Nanobody against chlamydial HPr: what each change did at the interface

The target here is HPr, the phosphocarrier protein from Chlamydiales, a small protein that passes phosphate along in bacterial sugar uptake systems. The chain shown may be one domain of a longer protein. The binder is a nanobody, a single antibody domain that reaches its target mainly through three loops, CDR1, CDR2 and CDR3. Numbering simply runs along each chain as shown, so it won't match the usual antibody schemes.

Target sequence: MKKFSFAVTVTSPQGLHTRPATFIVKLLKGFSSTVTFTFNGETVNAKSVMNILLLAADQNSKIEVTVEGSDADLLKESLIKVFEQGFMERCNGG
Starting nanobody: QVQLVESGGGLVQPGGSLRLSCAASGFTSSLVLMGWFRQDPGKEREFVAALNVQLGATAYADSVKGRFTISRDNAKNTLYLQMNNPKPEDTAVYYCARTRPYQLSRSASVFAYWGQGTQVTVSS

In silico complex, binder last:
Amino acid sequence: MKKFSFAVTVTSPQGLHTRPATFIVKLLKGFSSTVTFTFNGETVNAKSVMNILLLAADQNSKIEVTVEGSDADLLKESLIKVFEQGFMERCNGG
Amino acid sequence: QVQLVESGGGLVQPGGSLRLSCAASGFTSSLVLMGWFRQDPGKEREFVAALNVQLGATAYADSVKGRFTISRDNAKNTLYLQMNNPKPEDTAVYYCARTRPYQLSRSASVFAYWGQGTQVTVSS
């Protein structure tokens, strides 16, 4: 059982609004690990769109992430990439 | 219809190198894993490495970290496993595999598509 804590920064000009929140939840639900986001003293289960929206995290917000489970390593790497690359599903043409 | 075809298996000496290829066909959704598993006779398939196709995130089994590298050529839709410094315990049939969309755990049970396998034998 692996456990990681790390930080991600919201780079989206509109913050973690509905579209980023929906994408994040879709990604996170693909893993069996538990995952929480903490911002301004509020800790929420990140596998819920409403919970992510409740954080009201604007651009440049630093969110503390805690993940635990057998696939937490891949979840961590995936989540870091999502915050770096943006919150849109892309089709793989090849 | 997703098809995965492995190649590049064979006999390799300890300390050498071998590169496995997996040619993928069919349309690939953005949030899937592609990966390599291996299997000894009479045992369950063992996770080796995986890559998230959209994000480029990777994970490796502890037994292969620092020796094997997973990569993908997006233009050719080909997954690779570079096997450096192989050991006799790496001898196995190696399978290329892919998940359905949004199944991102590295467990073999979430991989829906599998190749036929390619034998790798590391001489003792």
């Amino acid at each position: 059982m692996k456990k990681f804590s790390f930080a991600v920064t919201v780079t989206s000009p509109q913050g973690l609004h509905t579209r980023p929140a929906t994408f994040i939840v879709k990604l996170l639900k693909g893993f069996s690990s538990t995952v929480t986001f903490t911002f301004n003293g509020e800790t929420v289960n990140a596998k819920s769109v409403m919970n992510i929206l409740l954080l009201a995290a604007d651009q440049n917000s630093k969110i503390e992430v805690t993940v635990e489970g057998s696939d937490a390593d891949l979840l961590k790497e995936s989540l870091i990439k999502v915050f770096e690359q943006g919150f849109m599903e892309r089709c793989n043409g090849g | 219809q997703v098809q995965l075809v492995e190649s590049g298996g064979g006999l390799v000496q300890p300390g050498g190198s071998l590169r496995l290829s997996c040619a993928a066909s069919g349309f690939t959704s953005s949030l899937v894993l592609m990966g390599w598993f291996r299997q000894d006779p009479g045992k369950e398939r063992e996770f080796v490495a995986a890559l998230n196709v959209q994000l480029g995130a990777t994970a490796y089994a502890d037994s292969v970290k620092g020796r094997f590298t997973i990569s993908r050529d997006n233009a050719k839709n080909t997954l690779y496993l570079q096997m450096n410094n192989p050991k006799p315990e790496d001898t196995a049939v190696y399978y290329c595999a892919r998940t359905r969309p949004y199944q991102l755990s590295r467990s073999a049970s979430v991989f829906a598509y599998w190749g036929q396998g390619t034998q790798v034998t590391v001489s003792s």

Whether a change raised, lowered or kept binding was decided by computation, and the structures are models too; nothing here was measured.

The site is mostly two helical stretches of the target. One offers Phe23, Lys26, Leu27 and Gly30, with Phe31 just after it; the other offers Asp73, Leu74, Glu77, Ser78, Val82 and Gln85. Lys2 sits at the edge. So there is a greasy middle with charges around it. In the starting model, the binder's Leu31 and Leu33 (CDR1) covered target Phe23, Leu27 and Leu74. Leu55, Ala57 and Ala59 (CDR2) lay along the second helix. In CDR3, Tyr102 rested on target Lys26, Leu104 and Ser105 paired backbone to backbone with target Gly30, and Arg106 formed a salt bridge with target Asp73.

Re: Ser30Tyr, Gln54Ala and Ser105Tyr on this binder, the prediction was that it binds the target much more loosely. Ser30 had no steady contact, Gln54 used its backbone to hydrogen-bond target Arg90, and Ser105 paired with target Gly30. The model couldn't settle on a pose for the variant, so its new contacts can't be read. One possibility is that position 105, tight against the target, needs a small polar side chain. The starting design stayed the best design so far.

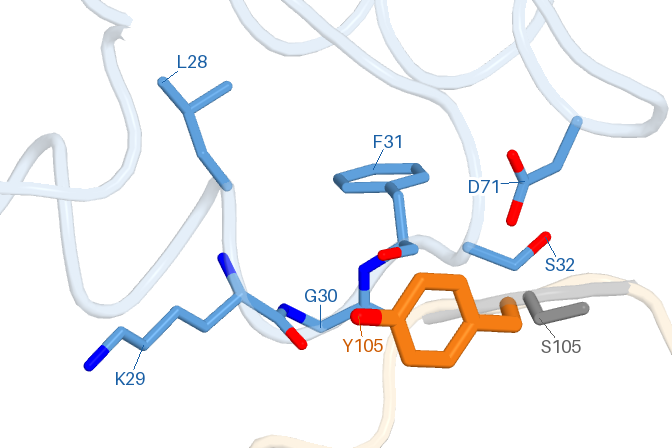
Ser105Tyr laid onto the earlier design's pose, with the old side chain in gray, the new one in orange and target residues including Lys29, Gly30, Phe31 and Asp71 in blue. Dashes in these pictures mark polar contacts in a single prediction; the text goes by what most predictions agree on, which may be fewer bonds.

Scoring Ala57Gln with Tyr102His suggested much poorer binding to the target. Ala57 had sat against target Glu77 and Ser78, and Tyr102 against Lys26. No reliable pose came out for the pair. Histidine keeps a ring but a smaller one, so it probably covers less of the lysine, though the longer glutamine could equally be at fault. The change was dropped.

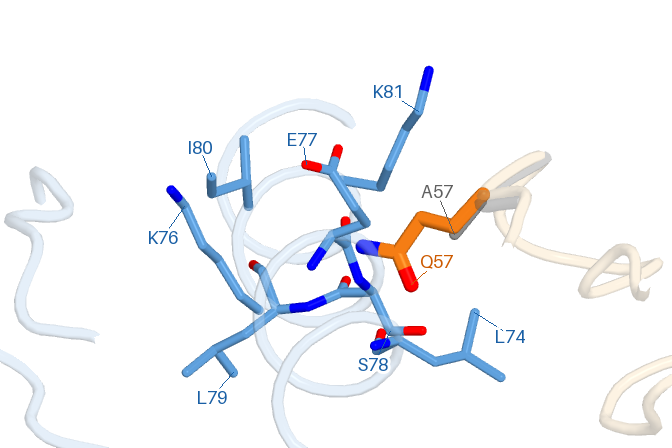
Ala57Gln laid onto the earlier design's pose, beside target Leu74, Glu77, Ser78 and Lys81.

Ser29Gly, Leu31Asn and Leu55Val in the binder were predicted to weaken binding to the target, by a plain margin. Ser29 had touched nothing steadily. Leu31 had covered target Phe23 and Leu27, while Leu55 had lain on Ser78 and Val82, with its backbone hydrogen-bonded to Gln85. The variant's pose was uncertain, but polar asparagine is likely a poor match for the greasy Phe23 and Leu27. The start was kept again.

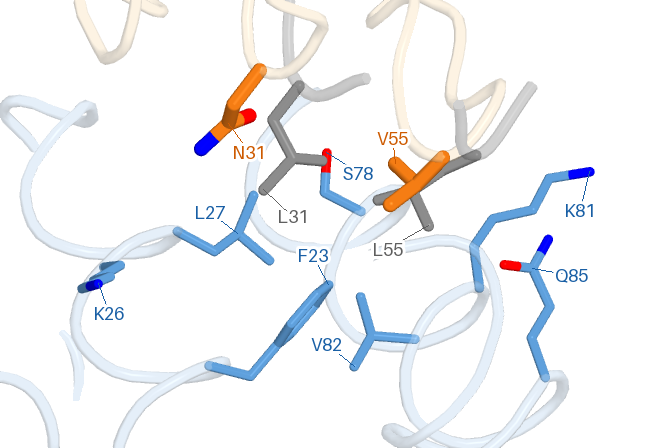
Leu31Asn and Leu55Val, with target Phe23, Leu27, Ser78, Val82 and Gln85.

Entry type: variant. Change: Thr28Tyr, Tyr102Arg and Ser105Lys. Verdict: predicted strongly destabilizing for binding. Thr28 had no steady contact to lose, whereas Tyr102 had rested on target Lys26 and Ser105 had paired with Gly30. With no trustworthy pose, the likeliest reading is charge: arginine at 102 puts a positive group where the target already has one. The start remained in place.

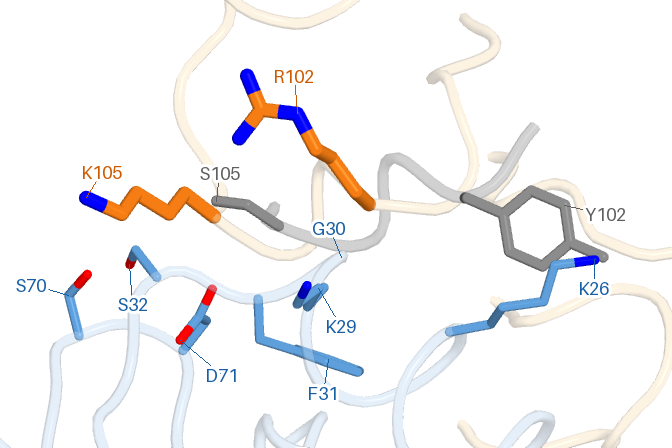
Tyr102Arg and Ser105Lys laid onto the earlier design's pose, near target Lys26, Gly30, Phe31 and Asp71.

Against the best design so far, the Thr28Ile and Asn52Ile variant was predicted to win on affinity, by a plain margin. Asn52 had only grazed target Ser78; Ile52 settled onto Phe31 and Leu74. Ile28, like Thr28 before it, made no steady contact. The binder's Lys65 also no longer sat close to target Lys2, a pairing of like charges. The simplest inference is that a greasy side chain suits the greasy surface under position 52, though the two changes came together. Both were carried forward.

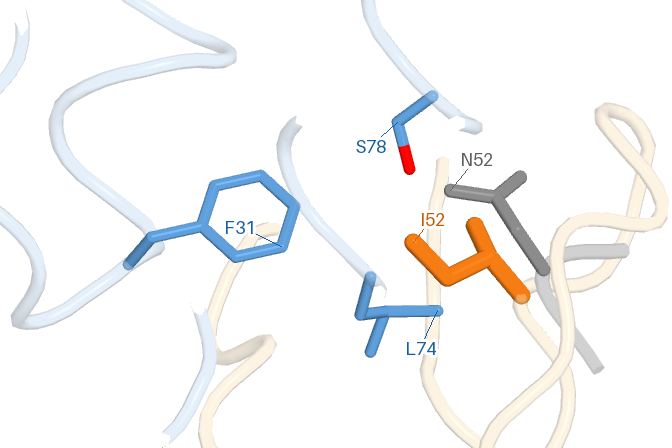
Asn52Ile, with target Phe31, Leu74 and Ser78.

What Leu31Met, Gly56Asp and Tyr102Gln produced together, where the target is concerned, was much weaker predicted binding. Oddly, the contacts looked healthy. Met31 covered target Phe23 and Leu27, where Leu31 had been on Phe23 alone, and Gln102 still lay on Lys26. Asp56 grazed Lys81, where Gly56 had grazed both Glu77 and Lys81. The binder's Asp62 even gained a salt bridge with target Lys2. These contacts don't explain the drop. The variant was set aside.

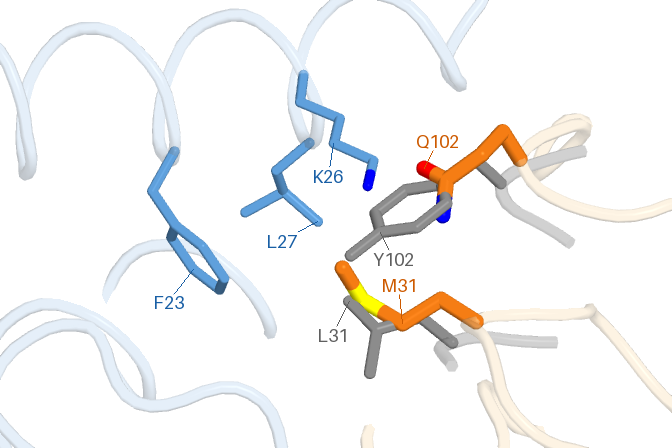
Leu31Met and Tyr102Gln, with target Phe23, Lys26 and Leu27.

Re: Gly56Phe, Tyr102His and Arg106Thr on this binder, the model expected it to bind the target far more loosely. Phe56 did no more than graze Lys81, and His102 stayed on Lys26. The clearest loss was at 106, where arginine's salt bridge with target Asp73 gave way to a threonine that lightly touched Ser70, Asp71 and Leu74. Leu31 picked up Leu27, but Leu55 let go of Lys81. Threonine is short and uncharged, so it probably couldn't replace what arginine did. The best design so far didn't change.

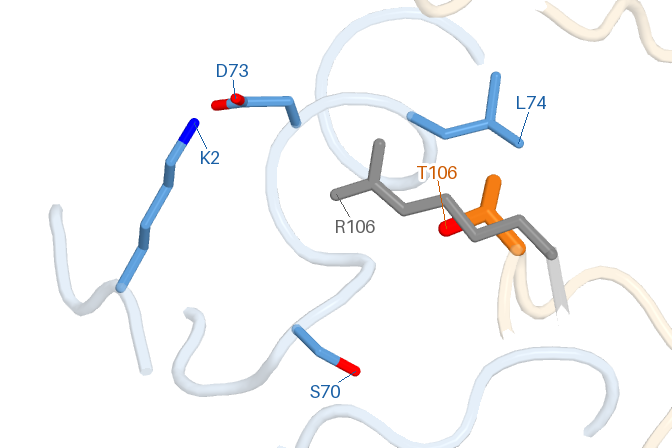
Arg106Thr, with target Lys2, Ser70, Asp73 and Leu74.

Scoring Leu55Ile, Arg106Tyr and Ser107Gly suggested better binding to the target, again by a plain margin. Arg106 had held Asp73 in a salt bridge but sat close to Lys2, a like charge. Tyr106 hydrogen-bonded both Lys2 and Asp73, added a hydrogen bond to the backbone of target Ser70, and lay against Asp71, Asp73 and Leu74. Ile55 kept Ser78 and Val82 while losing Lys81, and position 107 made no steady contact either way. Tyrosine can hydrogen-bond without bringing a charge near Lys2, which may be why it suits this spot. All three changes were carried forward, with the credit still shared.

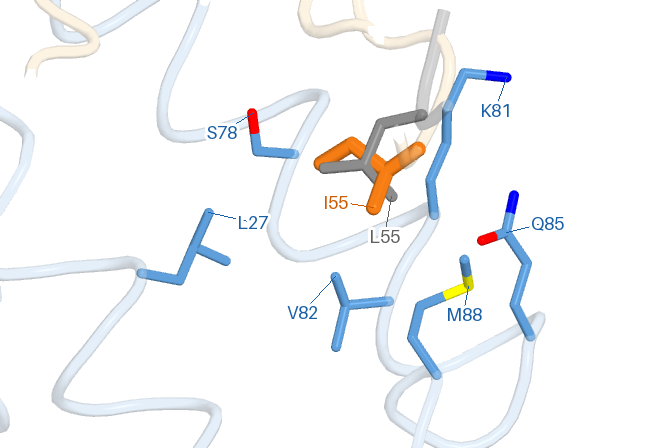
Leu55Ile, with target Leu27, Ser78, Lys81, Val82 and Met88.

Leu31Ser, Tyr102Asp and Tyr106His in the binder were predicted to weaken binding to the target severely. Leu31 had covered Phe23 and Leu27, Tyr102 had lain on Lys26, and Tyr106 had held its new network around Lys2, Ser70 and Asp73. The pose was too uncertain to show what replaced them. Asp102 would put a negative charge near target Lys26, yet that didn't rescue the variant. Serine at 31 is probably too small and polar for its greasy neighbors. Nothing was carried forward.

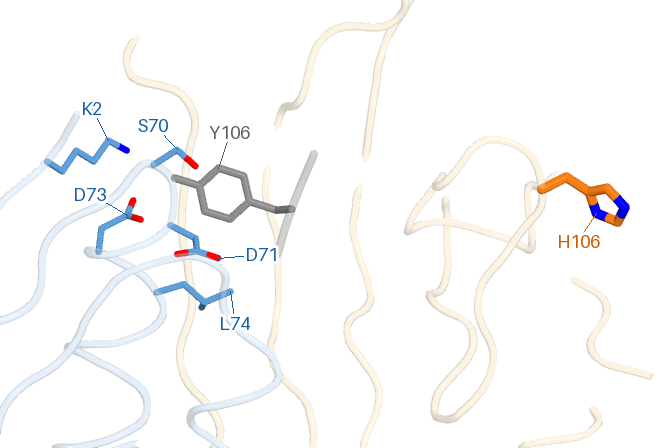
Tyr106His laid onto the earlier design's pose, with target Lys2, Ser70, Asp71, Asp73 and Leu74.

Entry type: variant. Change: Thr58Tyr and Tyr102Arg. Verdict: strongly destabilizing for binding, as predicted. Thr58 had hydrogen-bonded target Glu77 through both its backbone and its side chain; Tyr58 only brushed Glu77 and Leu74. Arg102 still lay on Lys26, but Leu31 lost Phe23 and Tyr106 lost its bond to the backbone of Ser70. The missing hydrogen bonds to Glu77 are a likely part of the cost. The best design so far held.

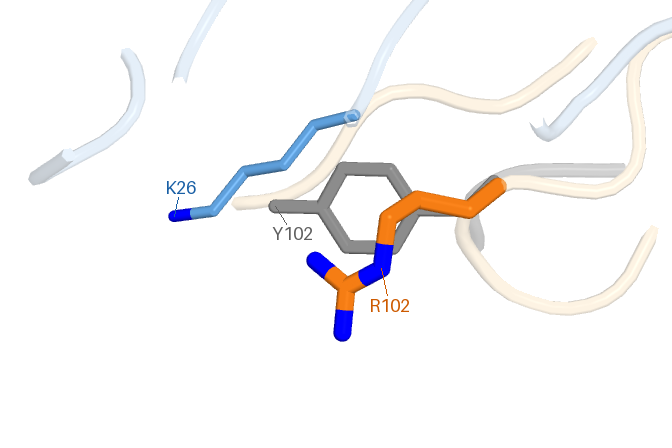
Tyr102Arg, with target Lys26.

Against the best design so far, the Ile55Leu and Tyr106Arg variant was predicted to lose on affinity, plainly though not drastically. This put back two of the starting residues and left Gly107 alone. Leu55 actually reached more of the target, touching Ser78, Lys81, Val82 and Met88, and Ala57 gained Lys81. Arg106 regained its salt bridge with Asp73 but gave up tyrosine's hydrogen bonds and sat near Lys2 again. Since the contacts at 55 grew, the loss more likely lies at 106. The variant was not kept.

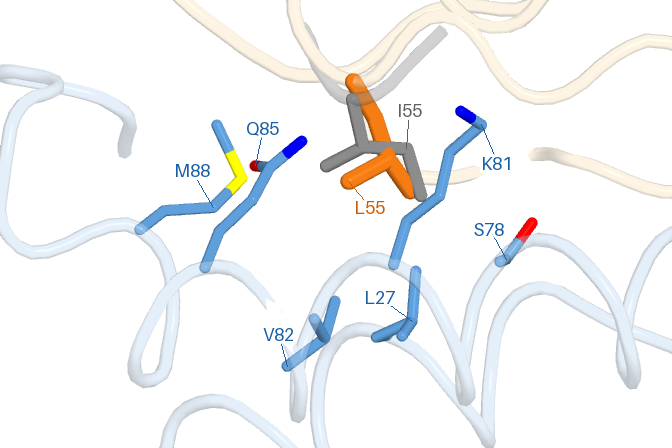
Ile55Leu, with target Leu27, Ser78, Lys81, Val82 and Met88.

What Leu31Tyr, Leu33His and Ser105Ala produced, where the target is concerned, was far weaker predicted binding. Leu31 had covered Phe23 and Leu27, and Leu33 had covered Leu74. Ser105 had paired with Gly30 through its backbone and hydrogen-bonded Asp71. No dependable pose emerged. Alanine has no hydroxyl, so it can't make serine's side-chain bond to Asp71, but the two leucine swaps may matter as much. The earlier residues stayed.

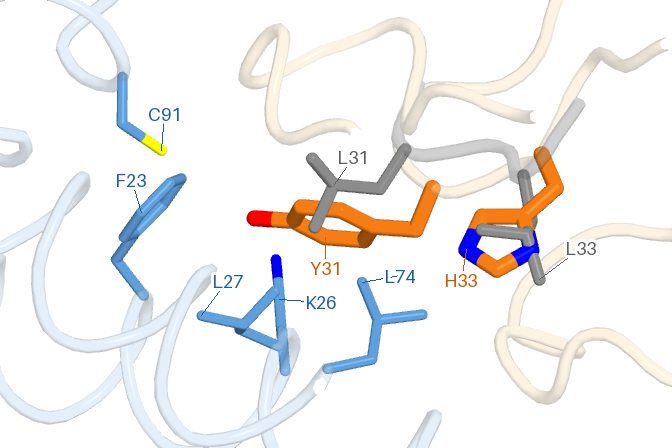
Leu31Tyr and Leu33His, with target Phe23, Lys26, Leu27 and Leu74.

Re: Ile52Asp, Ile55Leu and Tyr102Gly on this binder, the prediction was that it binds the target much more loosely. Ile52 had sat on Phe31 and Leu74, Ile55 on Ser78 and Val82, and Tyr102 on Lys26. The pose was again unreliable. A charged aspartate facing Phe31 and Leu74 is a likely problem, and glycine at 102 leaves no side chain to cover the lysine. The best design so far carried on unchanged.

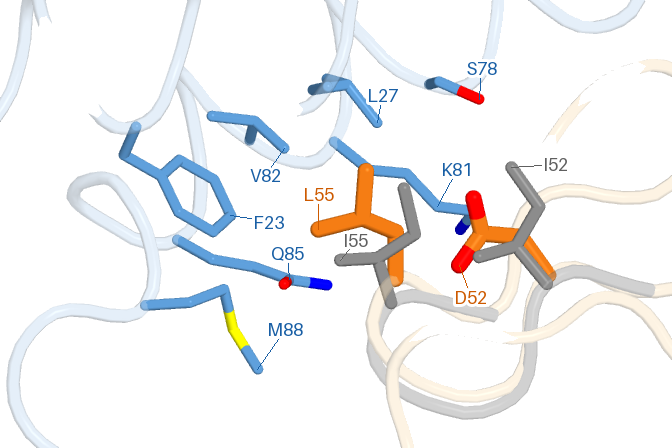
Ile52Asp and Ile55Leu laid onto the earlier design's pose, with target Phe23, Leu27, Ser78, Val82 and Met88.

Scoring Ser30Gly with Ile52Asn suggested much poorer binding to the target. Position 30 had no steady contact before or after. Asn52, the starting residue, lost Phe31 and Leu74 and only grazed Leu27 and Ser78. New contacts appeared from Leu31 to Lys26, Gln54 to Phe23 and Ile55 to Leu27, while Thr58 lost its backbone bond to Glu77 and Tyr106 its bond to Lys2. This points to isoleucine at 52 as a real contributor, presumably because it is greasy. Ile52 was retained.

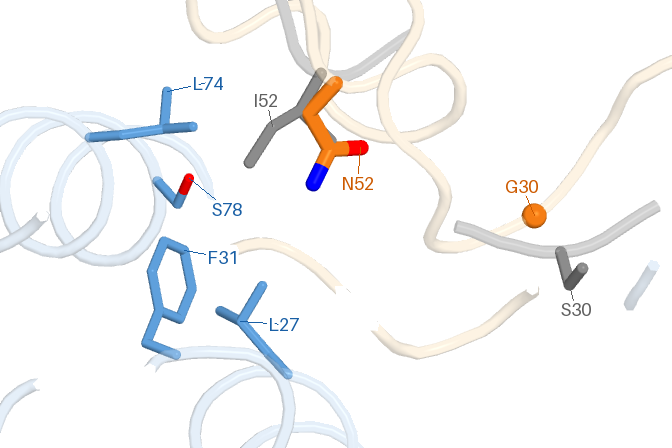
Ser30Gly and Ile52Asn, with target Leu27, Phe31, Leu74 and Ser78.

Ile52Gln, Ala57Arg and Thr58Arg in the binder were predicted to weaken binding to the target by a large margin. This hit three neighbors at once: Ile52 on Phe31 and Leu74, Ala57 on Glu77 and Ser78, and Thr58 with its hydrogen bonds to Glu77. The pose was not dependable. Arginine could in principle pair with Glu77, but such a bulky side chain probably fits badly where alanine sat close. The variant was discarded.

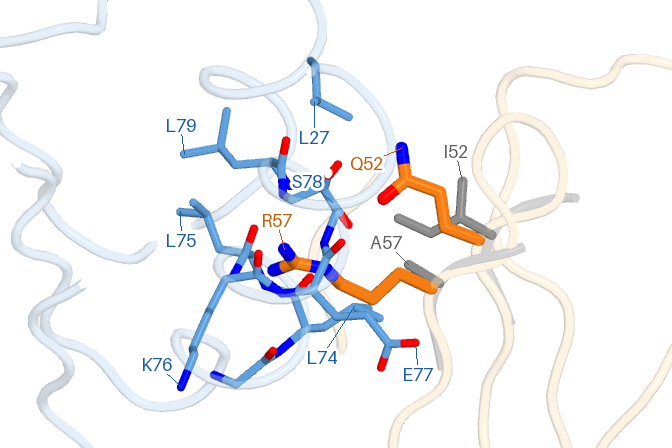
Ile52Gln and Ala57Arg laid onto the earlier design's pose, with target Leu74, Glu77 and Ser78.

Entry type: variant. Change: Gln54Leu and Tyr102Ser. Verdict: predicted destabilizing for binding, by a plain margin. Position 54 had no steady contact before or after. Ser102 only skimmed Lys26, Lys29 and Gly30, where tyrosine had lain firmly on Lys26, and Thr58 lost its backbone bond to Glu77. Serine is probably too small to cover the lysine. The best design so far was left as it was.

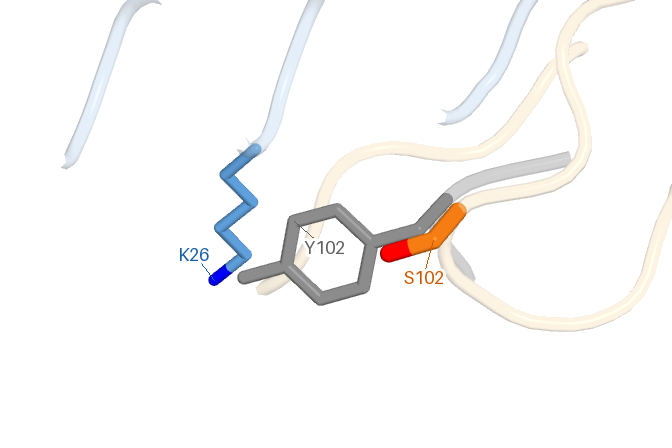
Tyr102Ser, with target Lys26.

That leaves the design with Thr28Ile, Asn52Ile, Leu55Ile, Arg106Tyr and Ser107Gly as the overall best, predicted to bind far better than the start.

Final nanobody: QVQLVESGGGLVQPGGSLRLSCAASGFISSLVLMGWFRQDPGKEREFVAALIVQIGATAYADSVKGRFTISRDNAKNTLYLQMNNPKPEDTAVYYCARTRPYQLSYGASVFAYWGQGTQVTVSS

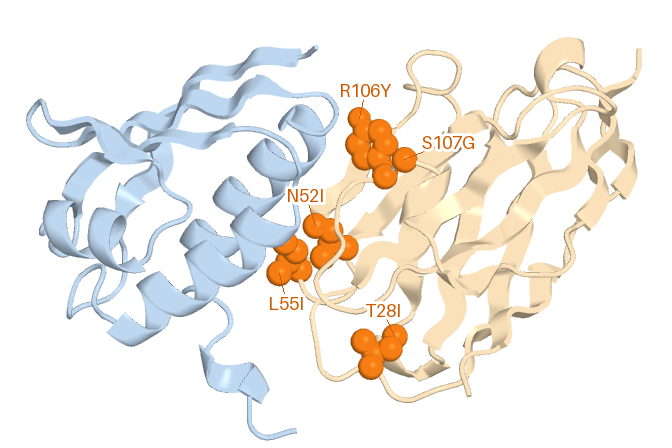
The whole final complex, with the target in pale blue, the binder in pale orange and the side chains that differ from the start as orange spheres.

So what does this target want from a binder? The predictions favor greasy side chains over the middle of the site: leucine at 31 and 33 for Phe23, Leu27 and Leu74, and isoleucine at 52 for Phe31 and Leu74. Every polar or charged residue tried at 52 did worse. At 55, isoleucine or leucine can cover Ser78 and Val82, and the choice between them was never isolated. They also favor small alanine at 57 and threonine at 58, which hydrogen-bonds Glu77. Tyrosine at 102 looks right for Lys26, since every replacement came with a loss, though always alongside other changes. Serine at 105 suits Gly30 and Asp71, and tyrosine at 106 ties together Lys2, Ser70 and Asp73. Ala59 and Leu104 also touch the target but were never varied. Avoid polar groups over the greasy center, bulk at 57, and positive charge close to Lys2 or Lys26.